Side-chain substitutions in a nanobody designed against ribosomal protein S15a

The target was the eukaryotic 40S ribosomal protein S15a, with the sequence: MVRMNVLADALKSINNAEKRGKRQVLIRPCSKVIVRFLTVMMKHGYIGEFEIIDDHRAGKIVVNLTGRLNKNRYIVLTTSAGIMDHEEARRKHTGGKILGFFF

The starting nanobody, numbered sequentially along its chain, was: QVQLVESGGGLVQAGGSLRLACIASGRISSNYFMAWFRQAPGKEREFVAAIRLRDGSTYYGESVKGRFTISRDNAKNTVYLQMNRLKPEDTAVYFCAANGAKPAGFVFIDGFDFWGQGTQVTVSS

The predicted pose of the binder on its target:
């Protein structure tokens, strides 16, 4: 559940930054789980592009914000091939456990 | 504190239907998600369906999509699971769960904190 807590903190930071009208937010630490999750978010328009910064520690991610959160409903899965949305999992013929869902 | 009580389980023949109910007591925010999970003997608990109380949006596990319908009655603090075209593999203890965690537009499946005691559904061939 360590990954769940870190993801929850990152999502809270993004949400708070969006509510305050910020154009960017800094996410720490950088991890494969966070990067894959942010990739799903970017694909579906919840965020803009993001940049990974090597600070010779745990890393940082600068996330560009779109000024709104997308309210589309997507199911996100944890699979052996990583975190992906339900549509990608179907295309790749992979199964997995549901991680959660956007709302 | 939220308490959840399931009902409506039973024995049914394959192809049949059952309607489960989950009555919540205590304070329930409109931001709560209520969900159904199920667990067959010797297997891990499986997500079945979820509904957001505020707007009625619904989410389904792939194995039940198109056959099961989750719905709500906020006035009665009740969530229902209509199970149609039941198969023997739907045999399980069905649990109601709730999660009021504040989201940034995302609900983690592992974040459901309140659970009922379960109701048995048995589908015979």

All structures and effects on binding described here came from computational prediction, not from experiment.

After the first step, F108I, the binder was predicted to bind more loosely. Phe108, in CDR3, had rested against Met4, Leu7, Ala8, Leu11 and Leu99 of the target, and the variant could not be placed with confidence. Isoleucine is also hydrophobic, but its shorter, β-branched side chain may have fitted this largely helical patch poorly.

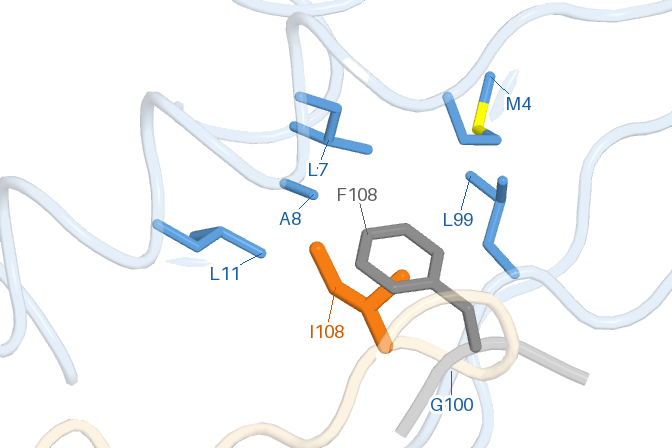
F108I beside target Met4, Leu7, Ala8, Leu11 and Leu99, with the old side chain gray, the new one orange and target residues blue. In every panel, a dashed line is a polar contact in that particular model; some don't hold up in repeat predictions, and the text doesn't count them.

Taken alone, F106M was expected to bind far less tightly than the starting design. The CDR3 residue Phe106 had sat among target Leu11, Phe37, Val76 and Leu99 to Phe102, and methionine left no reliable binding arrangement. This pocket probably needed a broad, rigid ring.

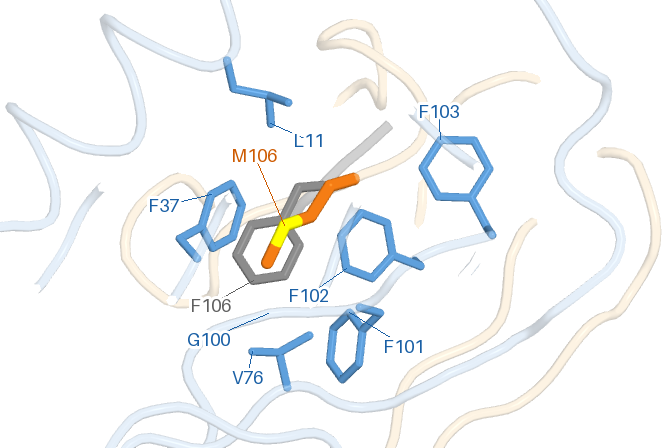
F106M with target Leu11, Phe37, Val76, Phe101 and Phe102.

Relative to the starting design, P103L strengthened the predicted interaction. The binder's Pro103, in CDR3, had touched target Phe103, whereas leucine lay against Ala8, Leu11 and Lys12 on the helix. Binder Lys102 now met target Phe103, and binder Ala104 reached Ile14. Leucine probably added nonpolar coverage and let the loop resettle. This variant became the current lead.

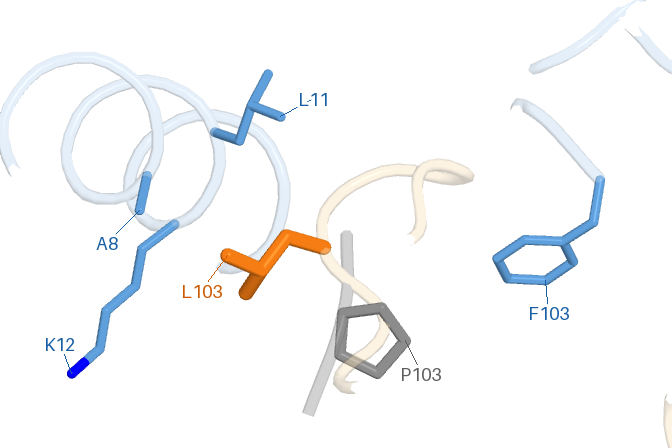
P103L with target Ala8, Leu11, Lys12 and Phe103.

With F33D/L103A, computed affinity fell far below that of the current lead. In CDR1, Asp33 kept contact with target Phe103 but not Phe101, while binder Ala103 reached only Leu11. Binder Phe47 lost target Ile98, and binder Tyr59 and Lys102 lost target Phe103. Both mutations removed hydrophobic surface, and their shares of the loss could not be separated.

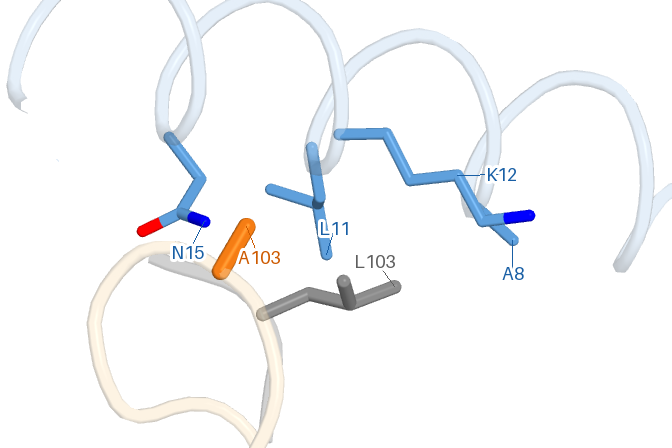
L103A with target Ala8, Leu11, Lys12 and Asn15.

After F33L/F108Y, binding was likely much looser. Binder Leu33 preserved the contacts with target Phe101 and Phe103, but binder Ala50 and Ile109 both lost Phe101. Tyr108 exchanged target Leu7 and Ala8 for Met4. A hydroxyl may have been awkward on that nonpolar patch, although losing the ring at position 33 could equally have mattered.

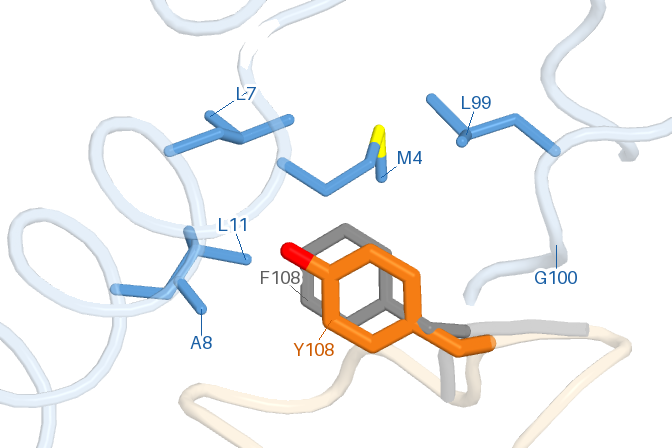
F108Y with target Met4, Leu7, Ala8, Leu11 and Leu99.

The Y59W/I109V variant was predicted to bind more tightly and became the current lead. In CDR2, Trp59 covered target Arg73, Phe101 and Phe103 as tyrosine had, added Ile75, and formed a hydrogen bond to the backbone of target Phe102. In CDR3, Val109 gave up isoleucine's contacts with target Gly100 and Phe101 but kept Ile98 and Leu99, including the backbone hydrogen bond to Leu99. The broader indole plausibly suited this surface, but neither mutation was examined separately.

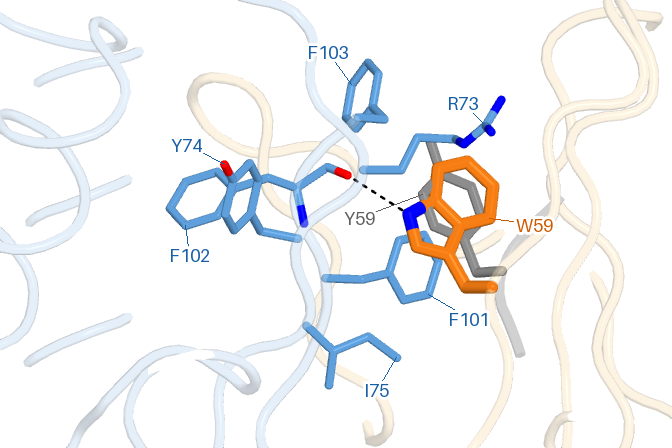
Y59W with target Arg73, Ile75, Phe101, Phe102 and Phe103.

Relative to the current lead, L103R weakened the modelled interaction. Leucine had lain against target Leu11 and Lys12, whereas arginine found no stable partner, perhaps because its charge was unwelcome near Lys12. Binder Ala104 gained target Leu11 and Phe108 gained Met4, while binder Asp110 lost Met1.

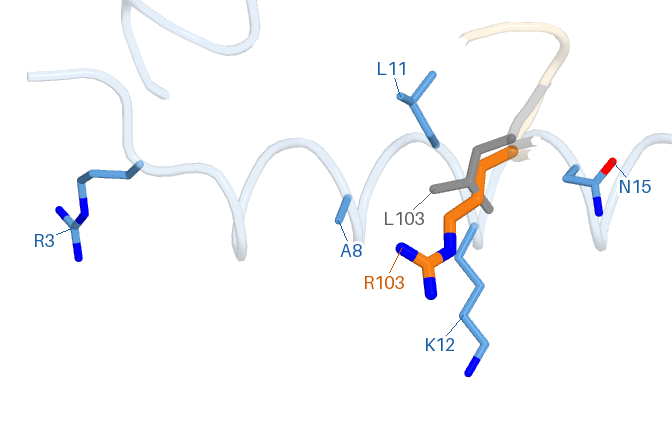
L103R with target Ala8, Leu11, Lys12 and Asn15.

For A50S/F106I, predicted affinity was greatly diminished. Ala50, in CDR2, had touched target Phe101, and the binder's Phe106 had filled the pocket by Phe37 and Val76. The variant had no dependable position on the target. Loss of the ring was a plausible cause, given F106M, though the polar serine may have contributed.

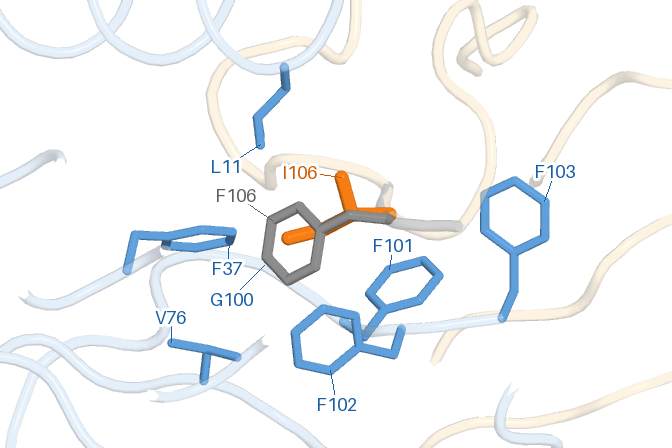
F106I with target Leu11, Phe37, Val76, Phe101 and Phe102.

After W59I/F106R, the binder was expected to hold far more loosely, and no convincing complex emerged. The pair removed both the indole lying over target Arg73 and Phe101 and the ring in the pocket. Burying a charged arginine among hydrophobic residues would probably have been costly in itself.

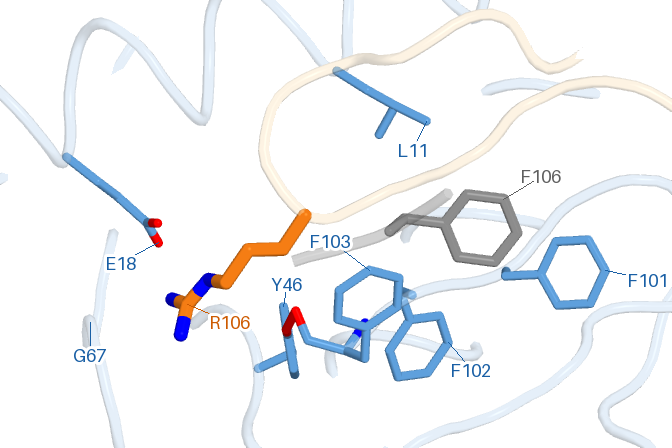
F106R with target Leu11, Glu18, Tyr46, Phe101 and Phe102.

Applied alone to the current lead, F106M was predicted to bind far less tightly, again without a trustworthy structure. The mutations carried forward since the second step evidently did not compensate for losing the ring against target Phe37, Val76 and Phe102.

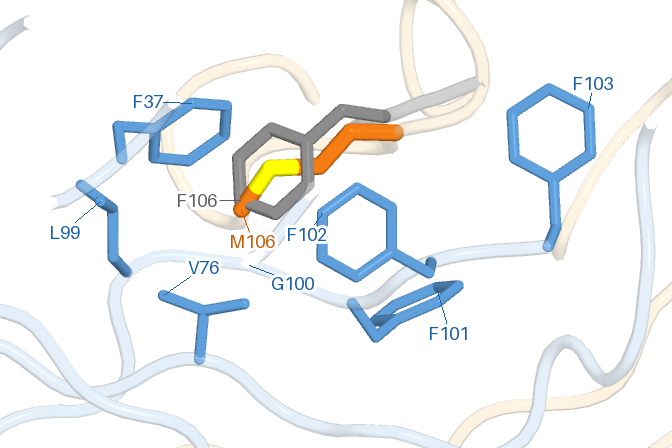
F106M with target Phe37, Val76, Leu99, Phe101 and Phe102.

Compared with the current lead, F108P made the computed interaction much weaker. Phenylalanine had covered target Leu7, Ala8, Leu11 and Leu99, but proline touched only Met4, and binder Asp110 lost Met1. Proline was probably too short, and may also have distorted the loop between Val107 and Val109, whose backbones bonded to the target strand.

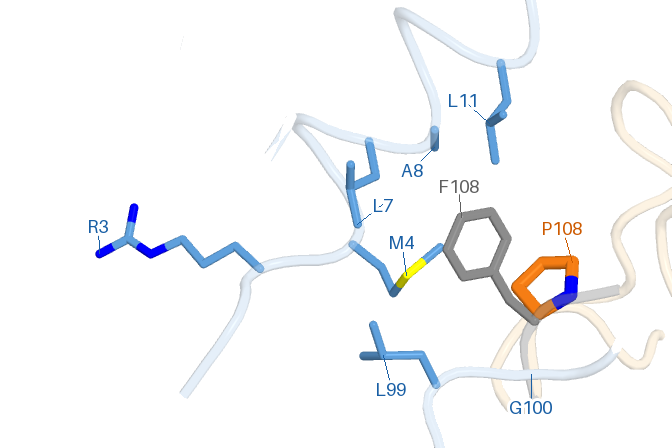
F108P with target Met4, Leu7, Ala8, Leu11 and Leu99.

With L103G/G105D, predicted affinity declined. Binder Gly103 replaced leucine's packing on target Leu11 and Lys12 with a backbone hydrogen bond to Asn15, while binder Ala104 lost its own bond to Asn15 and its contact with Ile14. Binder Lys102 also lost target Phe103. In CDR3, Asp105 kept the backbone bond to target Phe103 but brought a negative charge close to Glu18. Either repulsion or reduced packing could have been responsible.

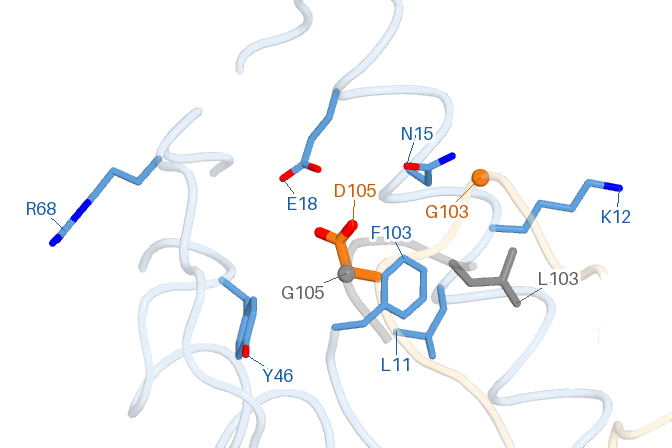
L103G/G105D with target Leu11, Lys12, Asn15, Glu18 and Phe103.

After F108H/D110W, binding was likely far looser, and the binder's placement became uncertain. Histidine put a polar ring where Phe108 had met target Leu7, Leu11 and Leu99, and tryptophan added bulk where the CDR3 residue Asp110 had touched Met1. Either might have disturbed the fit.

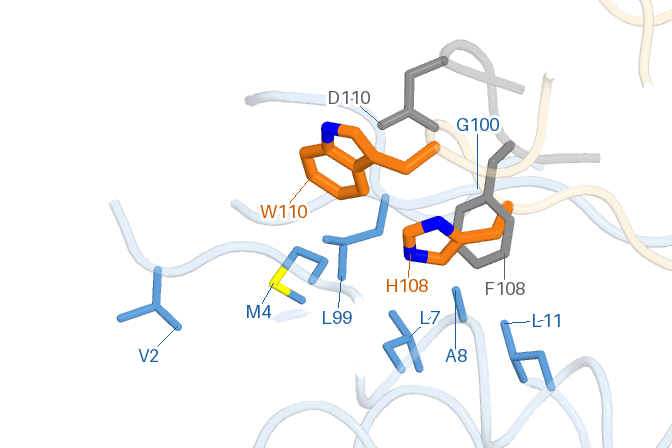
F108H/D110W with target Val2, Met4, Leu7, Leu11 and Leu99.

On its own, K102L was expected to bind much less tightly than the current lead. Leucine at this CDR3 position touched target Phe103 just as lysine had, although binder Trp59 lost Ile75 and Val107 lost target Phe103. These modest changes did not explain so large a drop.

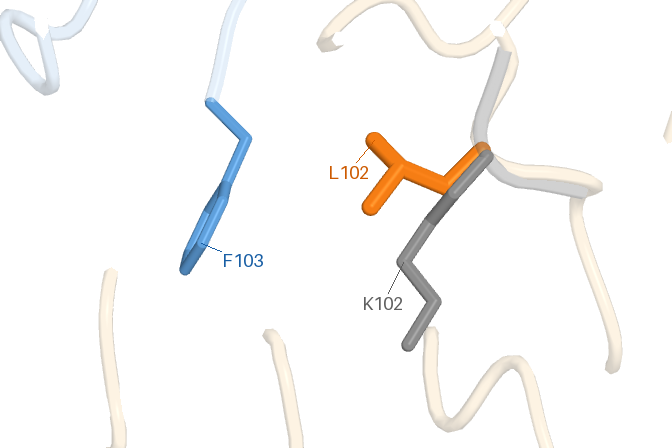
K102L with target Phe103.

Relative to the current lead, K102G/F108M made the predicted interaction much stronger, and both mutations were carried forward. Binder Gly102 made only glancing contact with target Phe103. Met108 kept target Leu7, Ala8 and Leu11 and exchanged Leu99 for Met4. Binder Trp59 lost Ile75 but gained a hydrogen bond to the Arg73 backbone, Leu103 reached target Asn15, and Asp110 lost Met1. Long, unbranched methionine may have followed the helix closely, and glycine may have relaxed the loop, but the gain could be credited only to the pair.

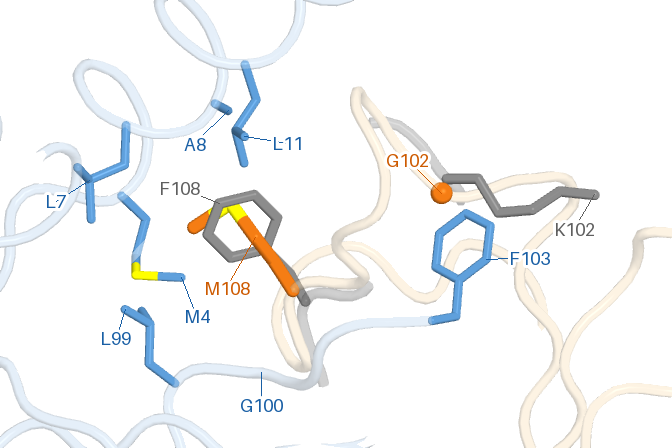
K102G/F108M with target Met4, Leu7, Ala8, Leu11 and Phe103.

For F33Y/F106I, computed affinity dropped sharply, and no reliable complex was obtained. Tyrosine added a hydroxyl to the ring that had met target Phe101 and Phe103, while isoleucine took the binder's Phe106 ring out of its pocket. The latter matched earlier losses at position 106, leaving the effect of tyrosine unresolved.

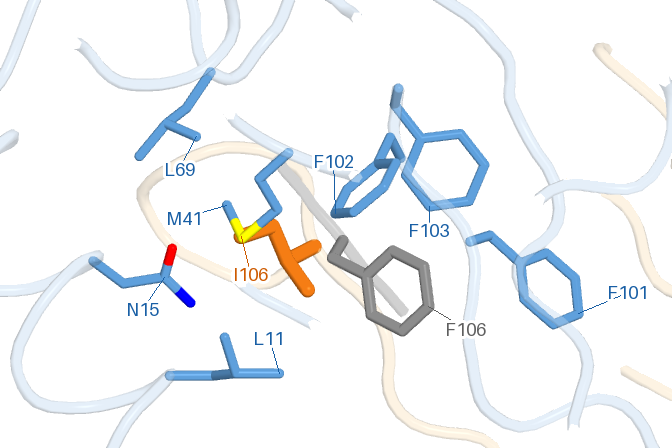
F106I with target Leu11, Asn15, Met41, Phe101 and Phe102.

After F33W/G105L, the binder was predicted to bind far more loosely and could not be positioned with confidence. Binder Phe33 had lain against target Phe101 and Phe103, and Gly105 had bonded to the backbone of the latter. Both replacements were bulkier and may have crowded the target's C-terminus.

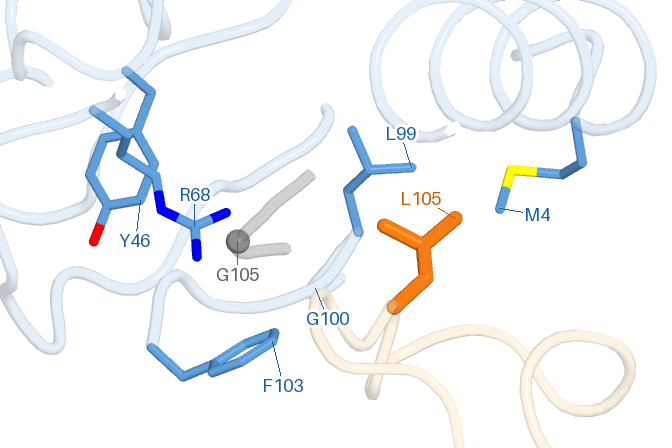
G105L, laid onto the earlier design's pose, with target Tyr46, Arg68 and Phe103.

The best design overall combined Y59W, K102G, P103L, F108M and I109V. It had a confidently modelled interface and was predicted to bind far more tightly than the starting nanobody. Its sequence was: QVQLVESGGGLVQAGGSLRLACIASGRISSNYFMAWFRQAPGKEREFVAAIRLRDGSTWYGESVKGRFTISRDNAKNTVYLQMNRLKPEDTAVYFCAANGAGLAGFVMVDGFDFWGQGTQVTVSS

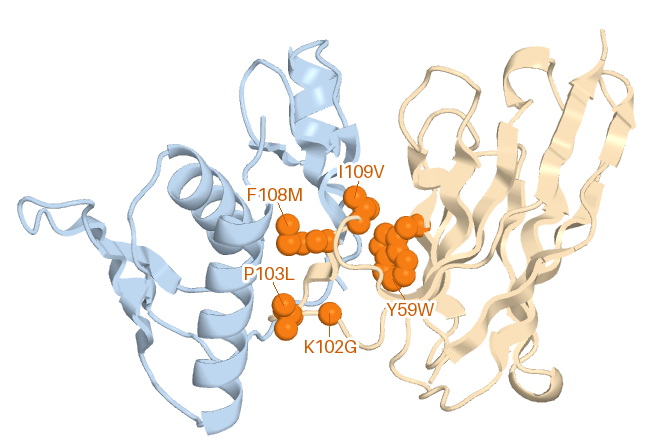
The final complex, with the target pale blue, the binder pale orange and side chains that differ from the start as orange spheres.

The predictions favored a CDR3 that paired with the target's C-terminal segment while covering the neighboring helix. Binder Gly105, Val107 and Val109 made backbone hydrogen bonds to target Phe103, Phe101 and Leu99, respectively. Binder Phe106 occupied the pocket formed by target Leu11, Phe37, Val76 and Leu99 to Phe102, and every variant replacing it with methionine, isoleucine or arginine fared far worse. Along the helix, from target Met4 to Asn15, the preference was for nonpolar side chains with sufficient reach: leucine at binder position 103 and methionine at 108, the latter in company with glycine at 102.

Around target Phe101 and Phe103, the predictions favored aromatic cover from binder Phe33, Phe47 and Trp59, with Trp59 also meeting target Arg73. Binder Glu44 formed a salt bridge with target Lys97 that was never varied. As single mutations, leucine at binder position 102, arginine at 103, and isoleucine or proline at 108 were disfavored. On the weaker evidence of paired mutations, the predictions also argued against replacing Phe33, shortening Leu103, adding charge or bulk at Gly105, and placing a polar ring at position 108.